Side-chain requirements of a minibinder against a GCN5-related N-acetyltransferase

A surface that mixes charged and nonpolar groups poses a chemical problem: a binder must cover the nonpolar parts without leaving nearby charges deprived of both water and partners. The site considered here, on a GCN5-related N-acetyltransferase from Bacillaceae, is such a surface, with leucines and tryptophans lying among acidic and basic side chains.

Target sequence: MIREMKEEDLERVVEIVAANNPTLADLARCDISEGHRKETARFFVAEENRHVVGVMGYEKDRWGVQDIYWAIWLFVDPIWQRRGIATKLYGHIEEELRRLGCRKVYLDVGNESEHEAAIAFHKANGFVLEGYLRDYWSDGEDFLIFAKRLS

Starting minibinder, 64 residues: SNLPPEQQSFGQTREPVLSMPPEEAAEYIKAANPDPYRRRAFLKRLAKKMPPGKFKRVLELLKQ

The two are predicted to dock like this:
Amino acid sequence: MIREMKEEDLERVVEIVAANNPTLADLARCDISEGHRKETARFFVAEENRHVVGVMGYEKDRWGVQDIYWAIWLFVDPIWQRRGIATKLYGHIEEELRRLGCRKVYLDVGNESEHEAAIAFHKANGFVLEGYLRDYWSDGEDFLIFAKRLS
Amino acid sequence: SNLPPEQQSFGQTREPVLSMPPEEAAEYIKAANPDPYRRRAFLKRLAKKMPPGKFKRVLELLKQ
Repeated sequence: MIREMKEEDLERVVEIVAANNPTLADLARCDISEGHRKETARFFVAEENRHVVGVMGYEKDRWGVQDIYWAIWLFVDPIWQRRGIATKLYGHIEEELRRLGCRKVYLDVGNESEHEAAIAFHKANGFVLEGYLRDYWSDGEDFLIFAKRLS
Repeated sequence: SNLPPEQQSFGQTREPVLSMPPEEAAEYIKAANPDPYRRRAFLKRLAKKMPPGKFKRVLELLKQ
């Protein structure tokens, strides 16, 4: 069900990202490929009937704190949404982060009109809104940071 | 914000990177975000605001 991403999964993962937001496809390809190839991030995929239907990754802290990690690139194929796939992906990553000695995991969400759905999902998985930088990017474009303590 | 419409449209974008040529935009982004791993949130916003061809060119230039 959940396994580590292989290089051959990349284009399917990009398709999943694009199905959720077409404007992110090129960035996803560049960022996910680079993080995987350089081993600066680890990515996991969800499989249903031997088809990749979801992706999530994590990376070490952006400021170098040794027991802090960031979750990145959580997407599920729209056809497969609302079936617990995102929760399974996160559960796998959380288990891995606990083995690594992670104290807290962070993530940022976009400042789009879908903030409510993203907020509800992360709260349901035990995340707390810890940073809310109003108008950070521009007027009306907030920067939101969620965190979950693991130890 | 409830800025008057005429002020919002008067000759200047609030995000200068959006009006830069791709080469200048890439240099601006590198200078503002020297760590590639910290650029992701900034670039996700630009993906929605730039024409797809320009954004792809910017991404190519950032790899250099």

All structures and changes in binding described here come from computation, not experiment. Each variant is made from the best design so far, called the reference, and compared with it. Target residues are labelled as such, and all others belong to the binder.

1. The first variant combines K44L and A47S in helix 3. Lys44 lies against target Leu24, Leu27 and Trp73, and Ala47 against target Thr23. The predicted effect is negative, and the starting design remains the reference. The variant cannot be placed reliably on the target, so no contacts are available to explain the loss.

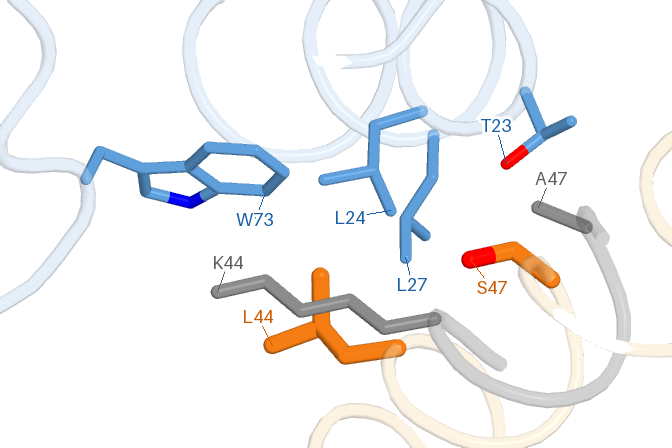
K44L and A47S beside target Thr23, Leu24, Leu27 and Trp73, with old side chains gray, new ones orange and target residues blue. These views use one predicted model apiece and draw its polar contacts as dashes; the discussion ignores those that don't recur across predictions.

2. F42L replaces a ring resting on target Trp137, while K44V shortens the lysine beside target Leu24, Leu27 and Trp73. The variant ranks about level with the reference and is not kept. Leu42 only grazes target Trp137, and Val44 retains just the leucines. Ala41, however, now meets target Phe143, and Glu15 no longer sits near the like-charged target Glu141, which may offset those losses.

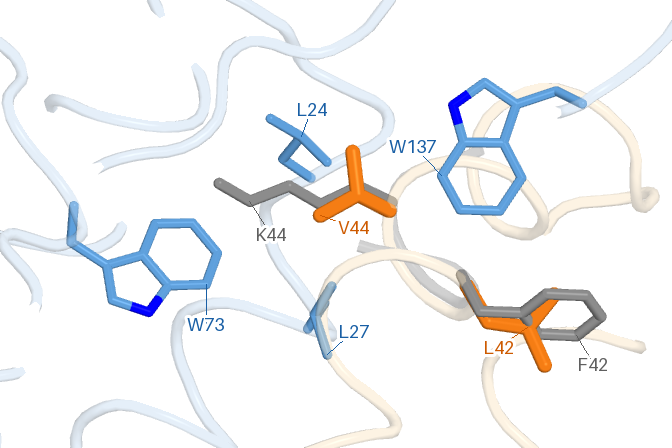
K44V and F42L with target Leu24, Leu27, Trp73 and Trp137.

3. R38N, R45A and L59R come together. Arg38 contacts target Arg62 and Trp63, Arg45 target Trp137 and Glu141, and Leu59, in helix 4, target Asp26, Leu27 and Cys30. This variant is inferior by the score and is dropped. Its binding mode is uncertain, and the loss of a hydrogen bond, a salt bridge or nonpolar packing could each contribute.

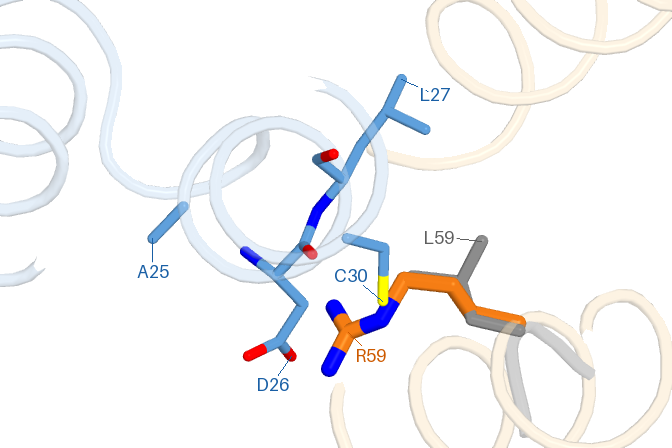
L59R, overlaid on the reference pose, near target Asp26, Leu27 and Cys30.

4. The swaps are R14W in helix 1 and Y37D and R40V in helix 3. Arg14 pairs with target Asp139, Tyr37 hydrogen-bonds to target Thr40, and Arg40 forms salt bridges with target Asp31 and Glu59 while touching target Ile72 and Trp73. The variant ranks lower and is set aside. No dependable complex emerges, perhaps because removing arginines and adding an aspartate suits this acidic surface poorly.

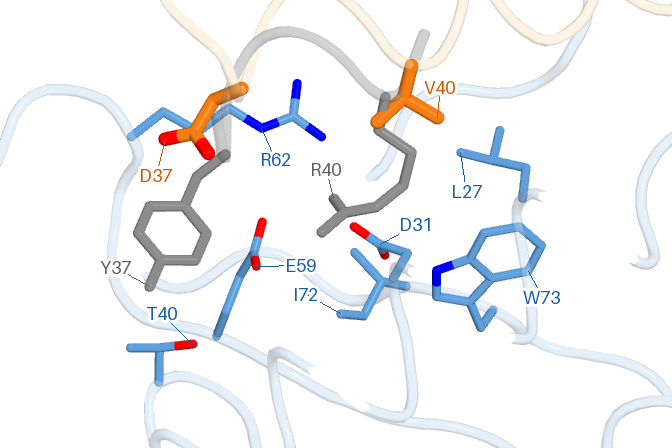
R40V and Y37D on the reference pose, with target Asp31, Thr40, Glu59 and Trp73.

5. K49R alters a lysine paired with target Glu141, and K56N one in helix 4 that leans on target Asp26. The predicted effect is negative, so both lysines stay. Without a trustworthy model of the complex, the cause remains open, although only K56N removes a charge.

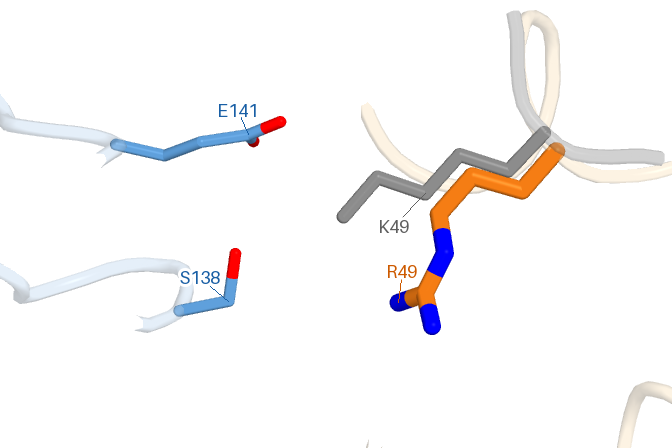
K49R beside target Ser138 and Glu141.

6. A41D, K48S and K56R change an alanine against target Trp137, a lysine paired with target Glu112 and the lysine beside target Asp26. The variant ranks higher and becomes the reference. Asp41 forms a salt bridge with target Arg62, Ser48 rests on target Thr23, and Arg56 adds a salt bridge to target Asp26. The new pairings plausibly outweigh the lost one and the nearness of Asp41 to target Asp108, though no swap can be credited alone.

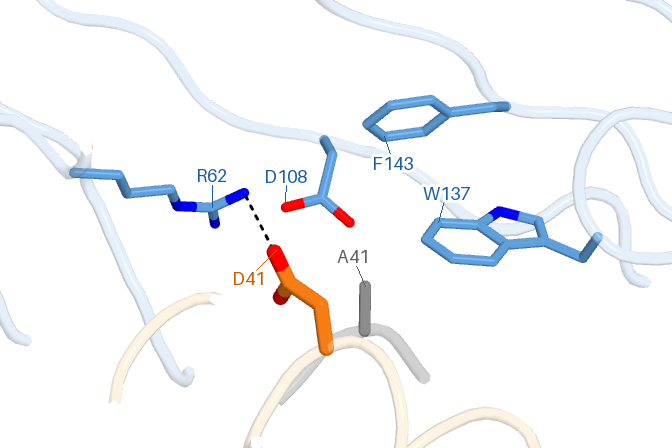
A41D among target Arg62, Asp108, Trp137 and Phe143.

7. G11A adds a methyl group in helix 1, where Gly11 has no persistent target contact. The predicted effect is strongly positive, and Ala11 is carried forward. It merely brushes target Trp137 and Ser138, while Lys49 loses its salt bridge to target Glu141, so contacts hardly explain the gain. Alanine may steady the helix, being less flexible than glycine, while adding little bulk.

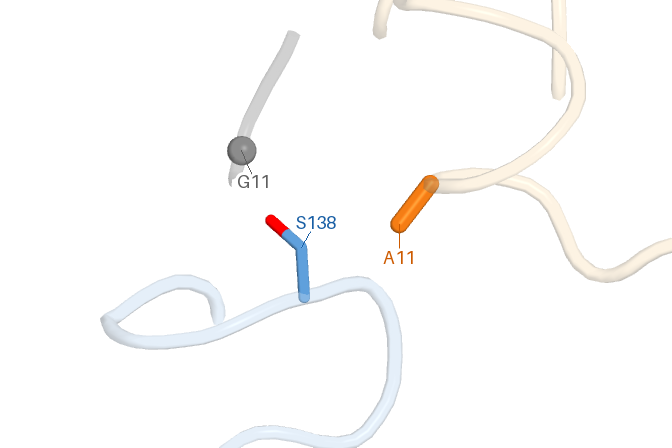
G11A near target Ser138, with the old binder superposed on the new pose.

8. F10A and K44S trim side chains that cover target Trp137 and target Leu27 and Trp73, respectively. The variant is far inferior by the score and is discarded. It has no well-defined placement, possibly because such short side chains leave both nonpolar patches uncovered.

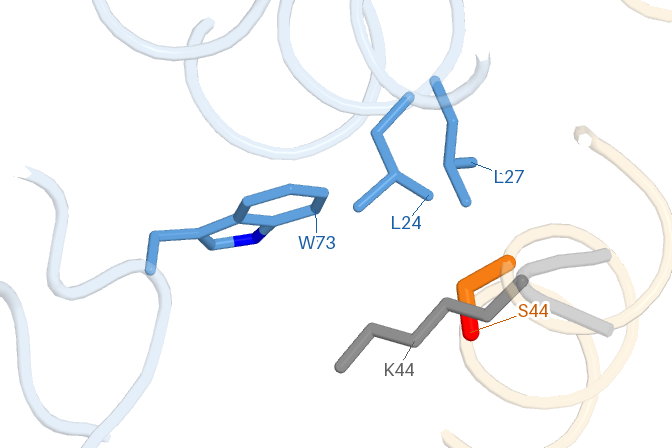
K44S, set onto the reference pose, with target Leu24, Leu27 and Trp73.

9. This variant carries F10R, R45Y and L59A. Phe10 and Arg45 both lie on target Trp137, Arg45 also pairs with target Asp108, and Leu59 covers target Asp26, Leu27 and Cys30. It ranks far lower, leaving the reference unchanged. The bound arrangement is unresolved, but disrupted packing across three helices is a reasonable suspicion.

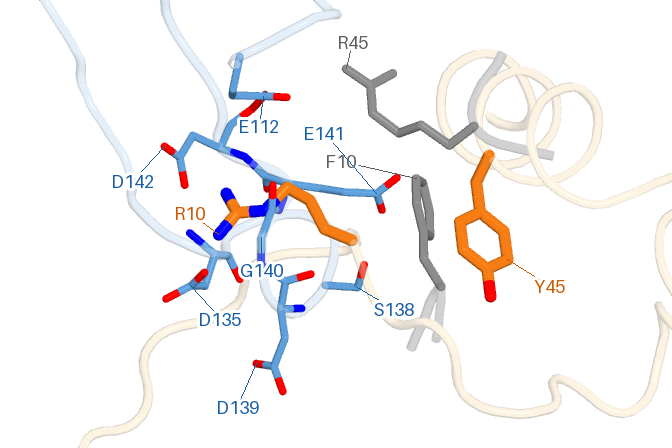
R45Y and F10R on the reference pose, near target Glu112, Asp139 and Glu141.

10. A11L enlarges the alanine skimming target Trp137 and Ser138, and S48N the serine against target Thr23. The predicted effect is strongly negative, and neither swap is retained. Crowding at either position is conceivable, but there is no reliable structure in which to check it.

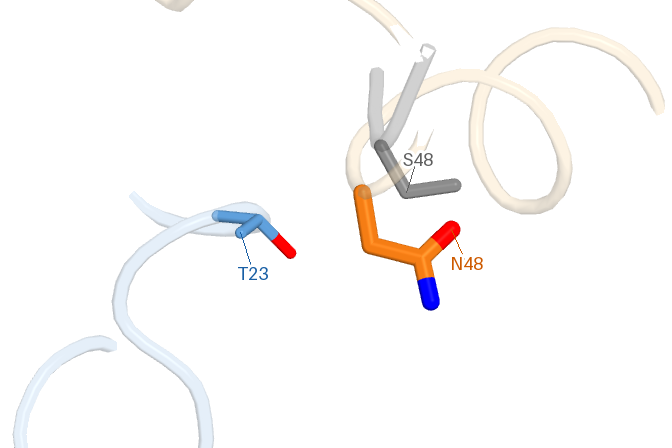
S48N next to target Thr23.

11. A47S, now alone, adds a hydroxyl to the alanine facing target Thr23. The variant ranks far lower, so Ala47 stays. Ser47 keeps that contact and adds a hydrogen bond to it, and Lys49 regains its salt bridge to target Glu141, so the contacts do not account for the decline. The cost of stripping water from a hydroxyl, or serine's weaker preference for helices, may be responsible.

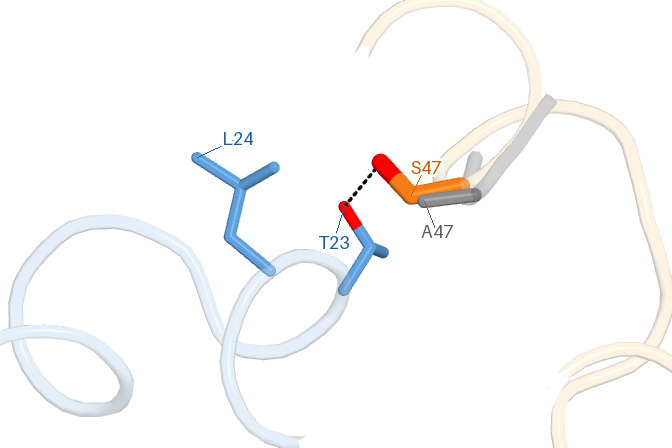
A47S beside target Thr23 and Leu24.

12. P16A replaces a helix 1 proline with no lasting target contact, and K44L the lysine lying on target Leu27 and Trp73. The result is superior by the score and becomes the reference. Leu44 keeps the same partners, and Ala16 gains none. Leucine may fill this nonpolar patch without burying a charge, and alanine may regularize the helix, but their shares are unknown. In hindsight, A47S is the likelier liability in variant 1.

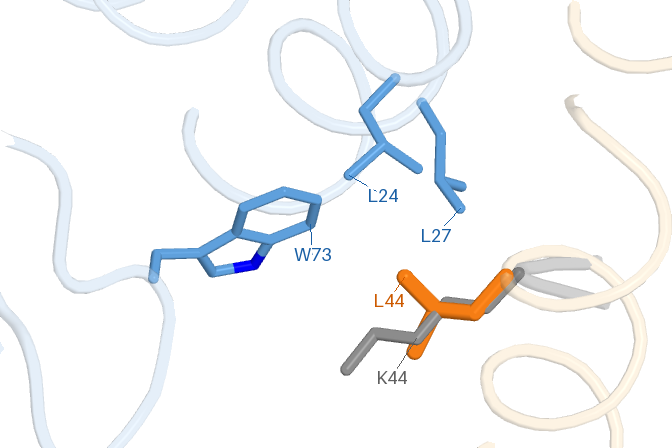
K44L with target Leu24, Leu27 and Trp73.

13. R40T removes the arginine paired with target Asp31 and Glu59, and R45W the one engaging target Asp108 and Trp137. The predicted effect is large and negative, and both arginines remain. No credible binding geometry results, which may reflect the loss of two positive charges facing acidic groups.

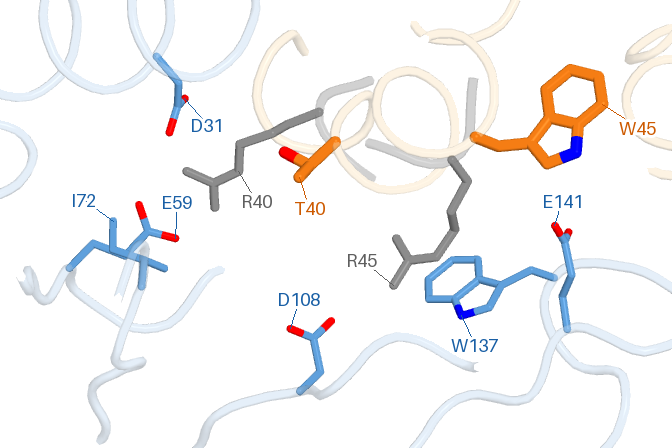
R40T and R45W overlaid on the reference pose, with target Asp31, Glu59, Asp108 and Trp137.

14. T13V in helix 1 and N33Y in a loop alter residues that make no sustained contact with the target. The variant ranks higher, and both swaps are carried forward. Neither new residue engages the target, Arg45 loses its salt bridge to target Asp108, and Arg38 approaches the like-charged target Arg62. These contacts leave the gain unexplained, and it may arise within the binder's own fold.

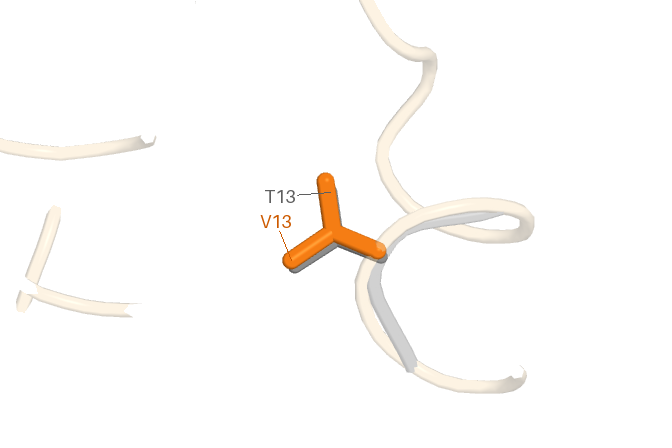
T13V, with no target residue near enough to be drawn.

15. A47H puts an imidazole ring in place of the methyl against target Thr23. By the score the variant is inferior, and it is not adopted. His47 touches and hydrogen-bonds to target Thr23 and Leu24, while Ser48 loses contact with target Thr23. As with serine, added hydrogen bonds bring no benefit, suggesting that this position prefers a small nonpolar group.

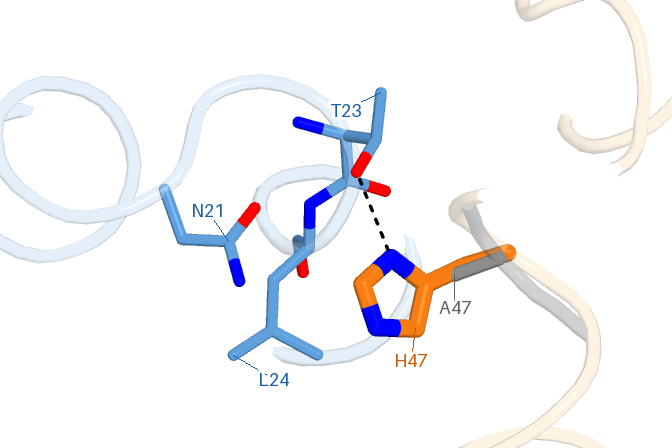
A47H near target Asn21, Thr23 and Leu24.

16. R14L is combined with R40E. Arg14 now hydrogen-bonds to target Ser138 and pairs with target Glu141, while Arg40 bridges target Asp31 and Glu59. The variant ranks far lower and is dropped. Its position on the target is undetermined, but Glu40 would probably repel those acids, and Leu14 cannot reproduce arginine's polar contacts.

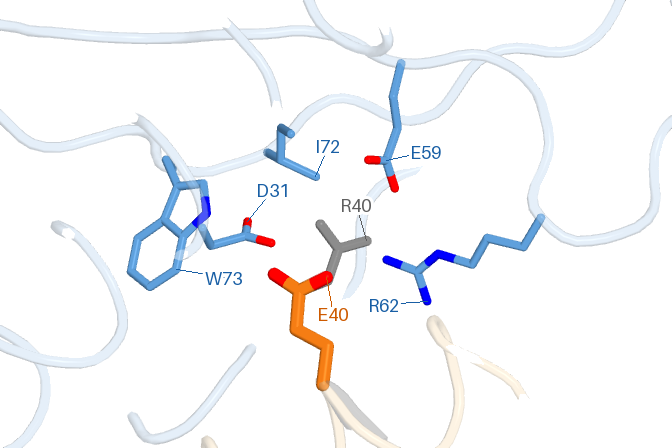
R40E on the reference pose, among target Asp31, Glu59, Arg62, Ile72 and Trp73.

17. R40Y and L44F substitute aromatic rings for the arginine at target Asp31 and Glu59 and the leucine at target Leu27 and Trp73. The predicted effect is strongly negative, so the reference stands. No convincing complex is obtained. Lost salt bridges could explain this, as could excess bulk at position 44.

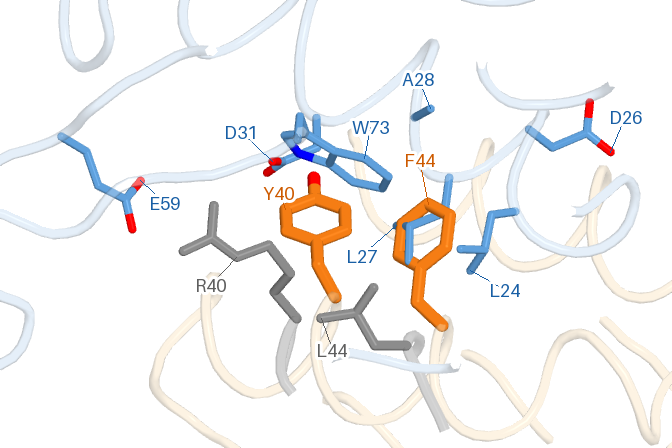
L44F and R40Y superposed on the reference pose, with target Leu27, Asp31, Glu59 and Trp73.

18. A11L is paired with R45K. Ala11 lightly contacts target Trp137 and Ser138, and Arg45 lies along the same tryptophan. The variant is inferior by the score and is not kept. Lys45 preserves its contact, but Leu11 finds no stable partner, and Lys63 parts from target Cys30. Together with variant 10, this hints that leucine is too large at position 11, although neither variant isolates it.

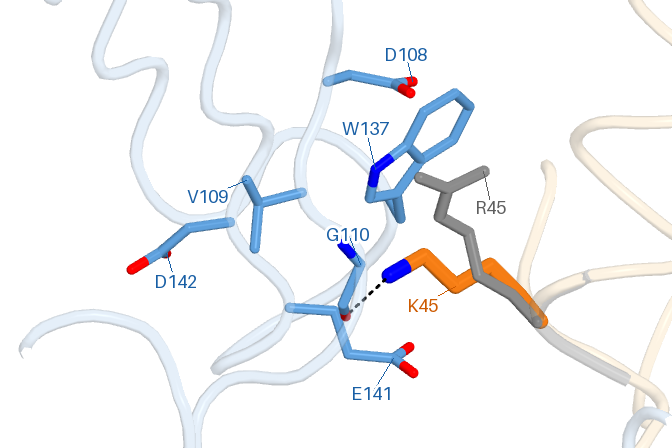
R45K beside target Asp108, Trp137 and Glu141.

The best design overall is variant 14, which carries G11A, T13V, P16A, N33Y, A41D, K44L, K48S and K56R. It ranks far higher than the start, and its interface is predicted with confidence.

Final sequence: SNLPPEQQSFAQVREAVLSMPPEEAAEYIKAAYPDPYRRRDFLLRLASKMPPGKFRRVLELLKQ

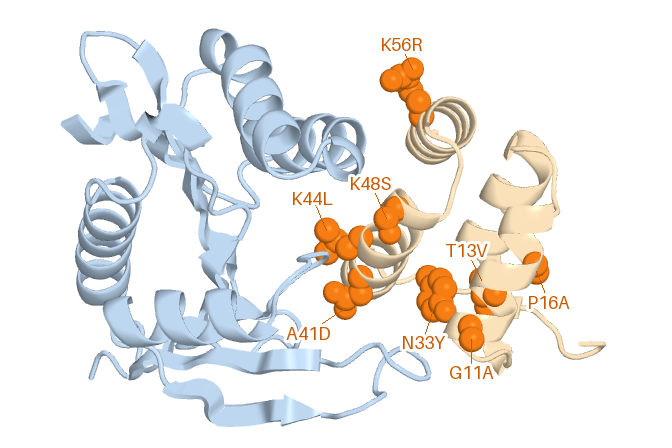
The whole final complex, with the target pale blue, the binder pale orange and side chains that differ from the start as orange spheres.

The predictions favor a binder that covers this target's nonpolar patches and pairs with the charges around them, chiefly through helices 3 and 4. Leu43, Leu44, Phe55 and Leu59 gather on target Leu27, with a medium-sized aliphatic side chain at position 44 also reaching target Trp73. Phe10, Asp41 and Arg45 cover target Trp137. Among the charges, Arg40 pairs with target Asp31 and Glu59, Arg14 with target Glu141, Arg56 with target Asp26, and Asp41 with target Arg62. The small, polar Ser48 hydrogen-bonds to target Asn111.

The clearest preferences, drawn from single swaps, are for alanine over glycine at position 11 and for alanine over serine or histidine at position 47. Combined swaps argue less directly against removing Arg40, Arg14 or Arg45, giving up Phe10 or Leu59, enlarging Ala11, or placing serine or phenylalanine at position 44. An extra hydrogen bond does not ensure better predicted binding, and residues with little or no target contact deserve attention alongside those at the interface.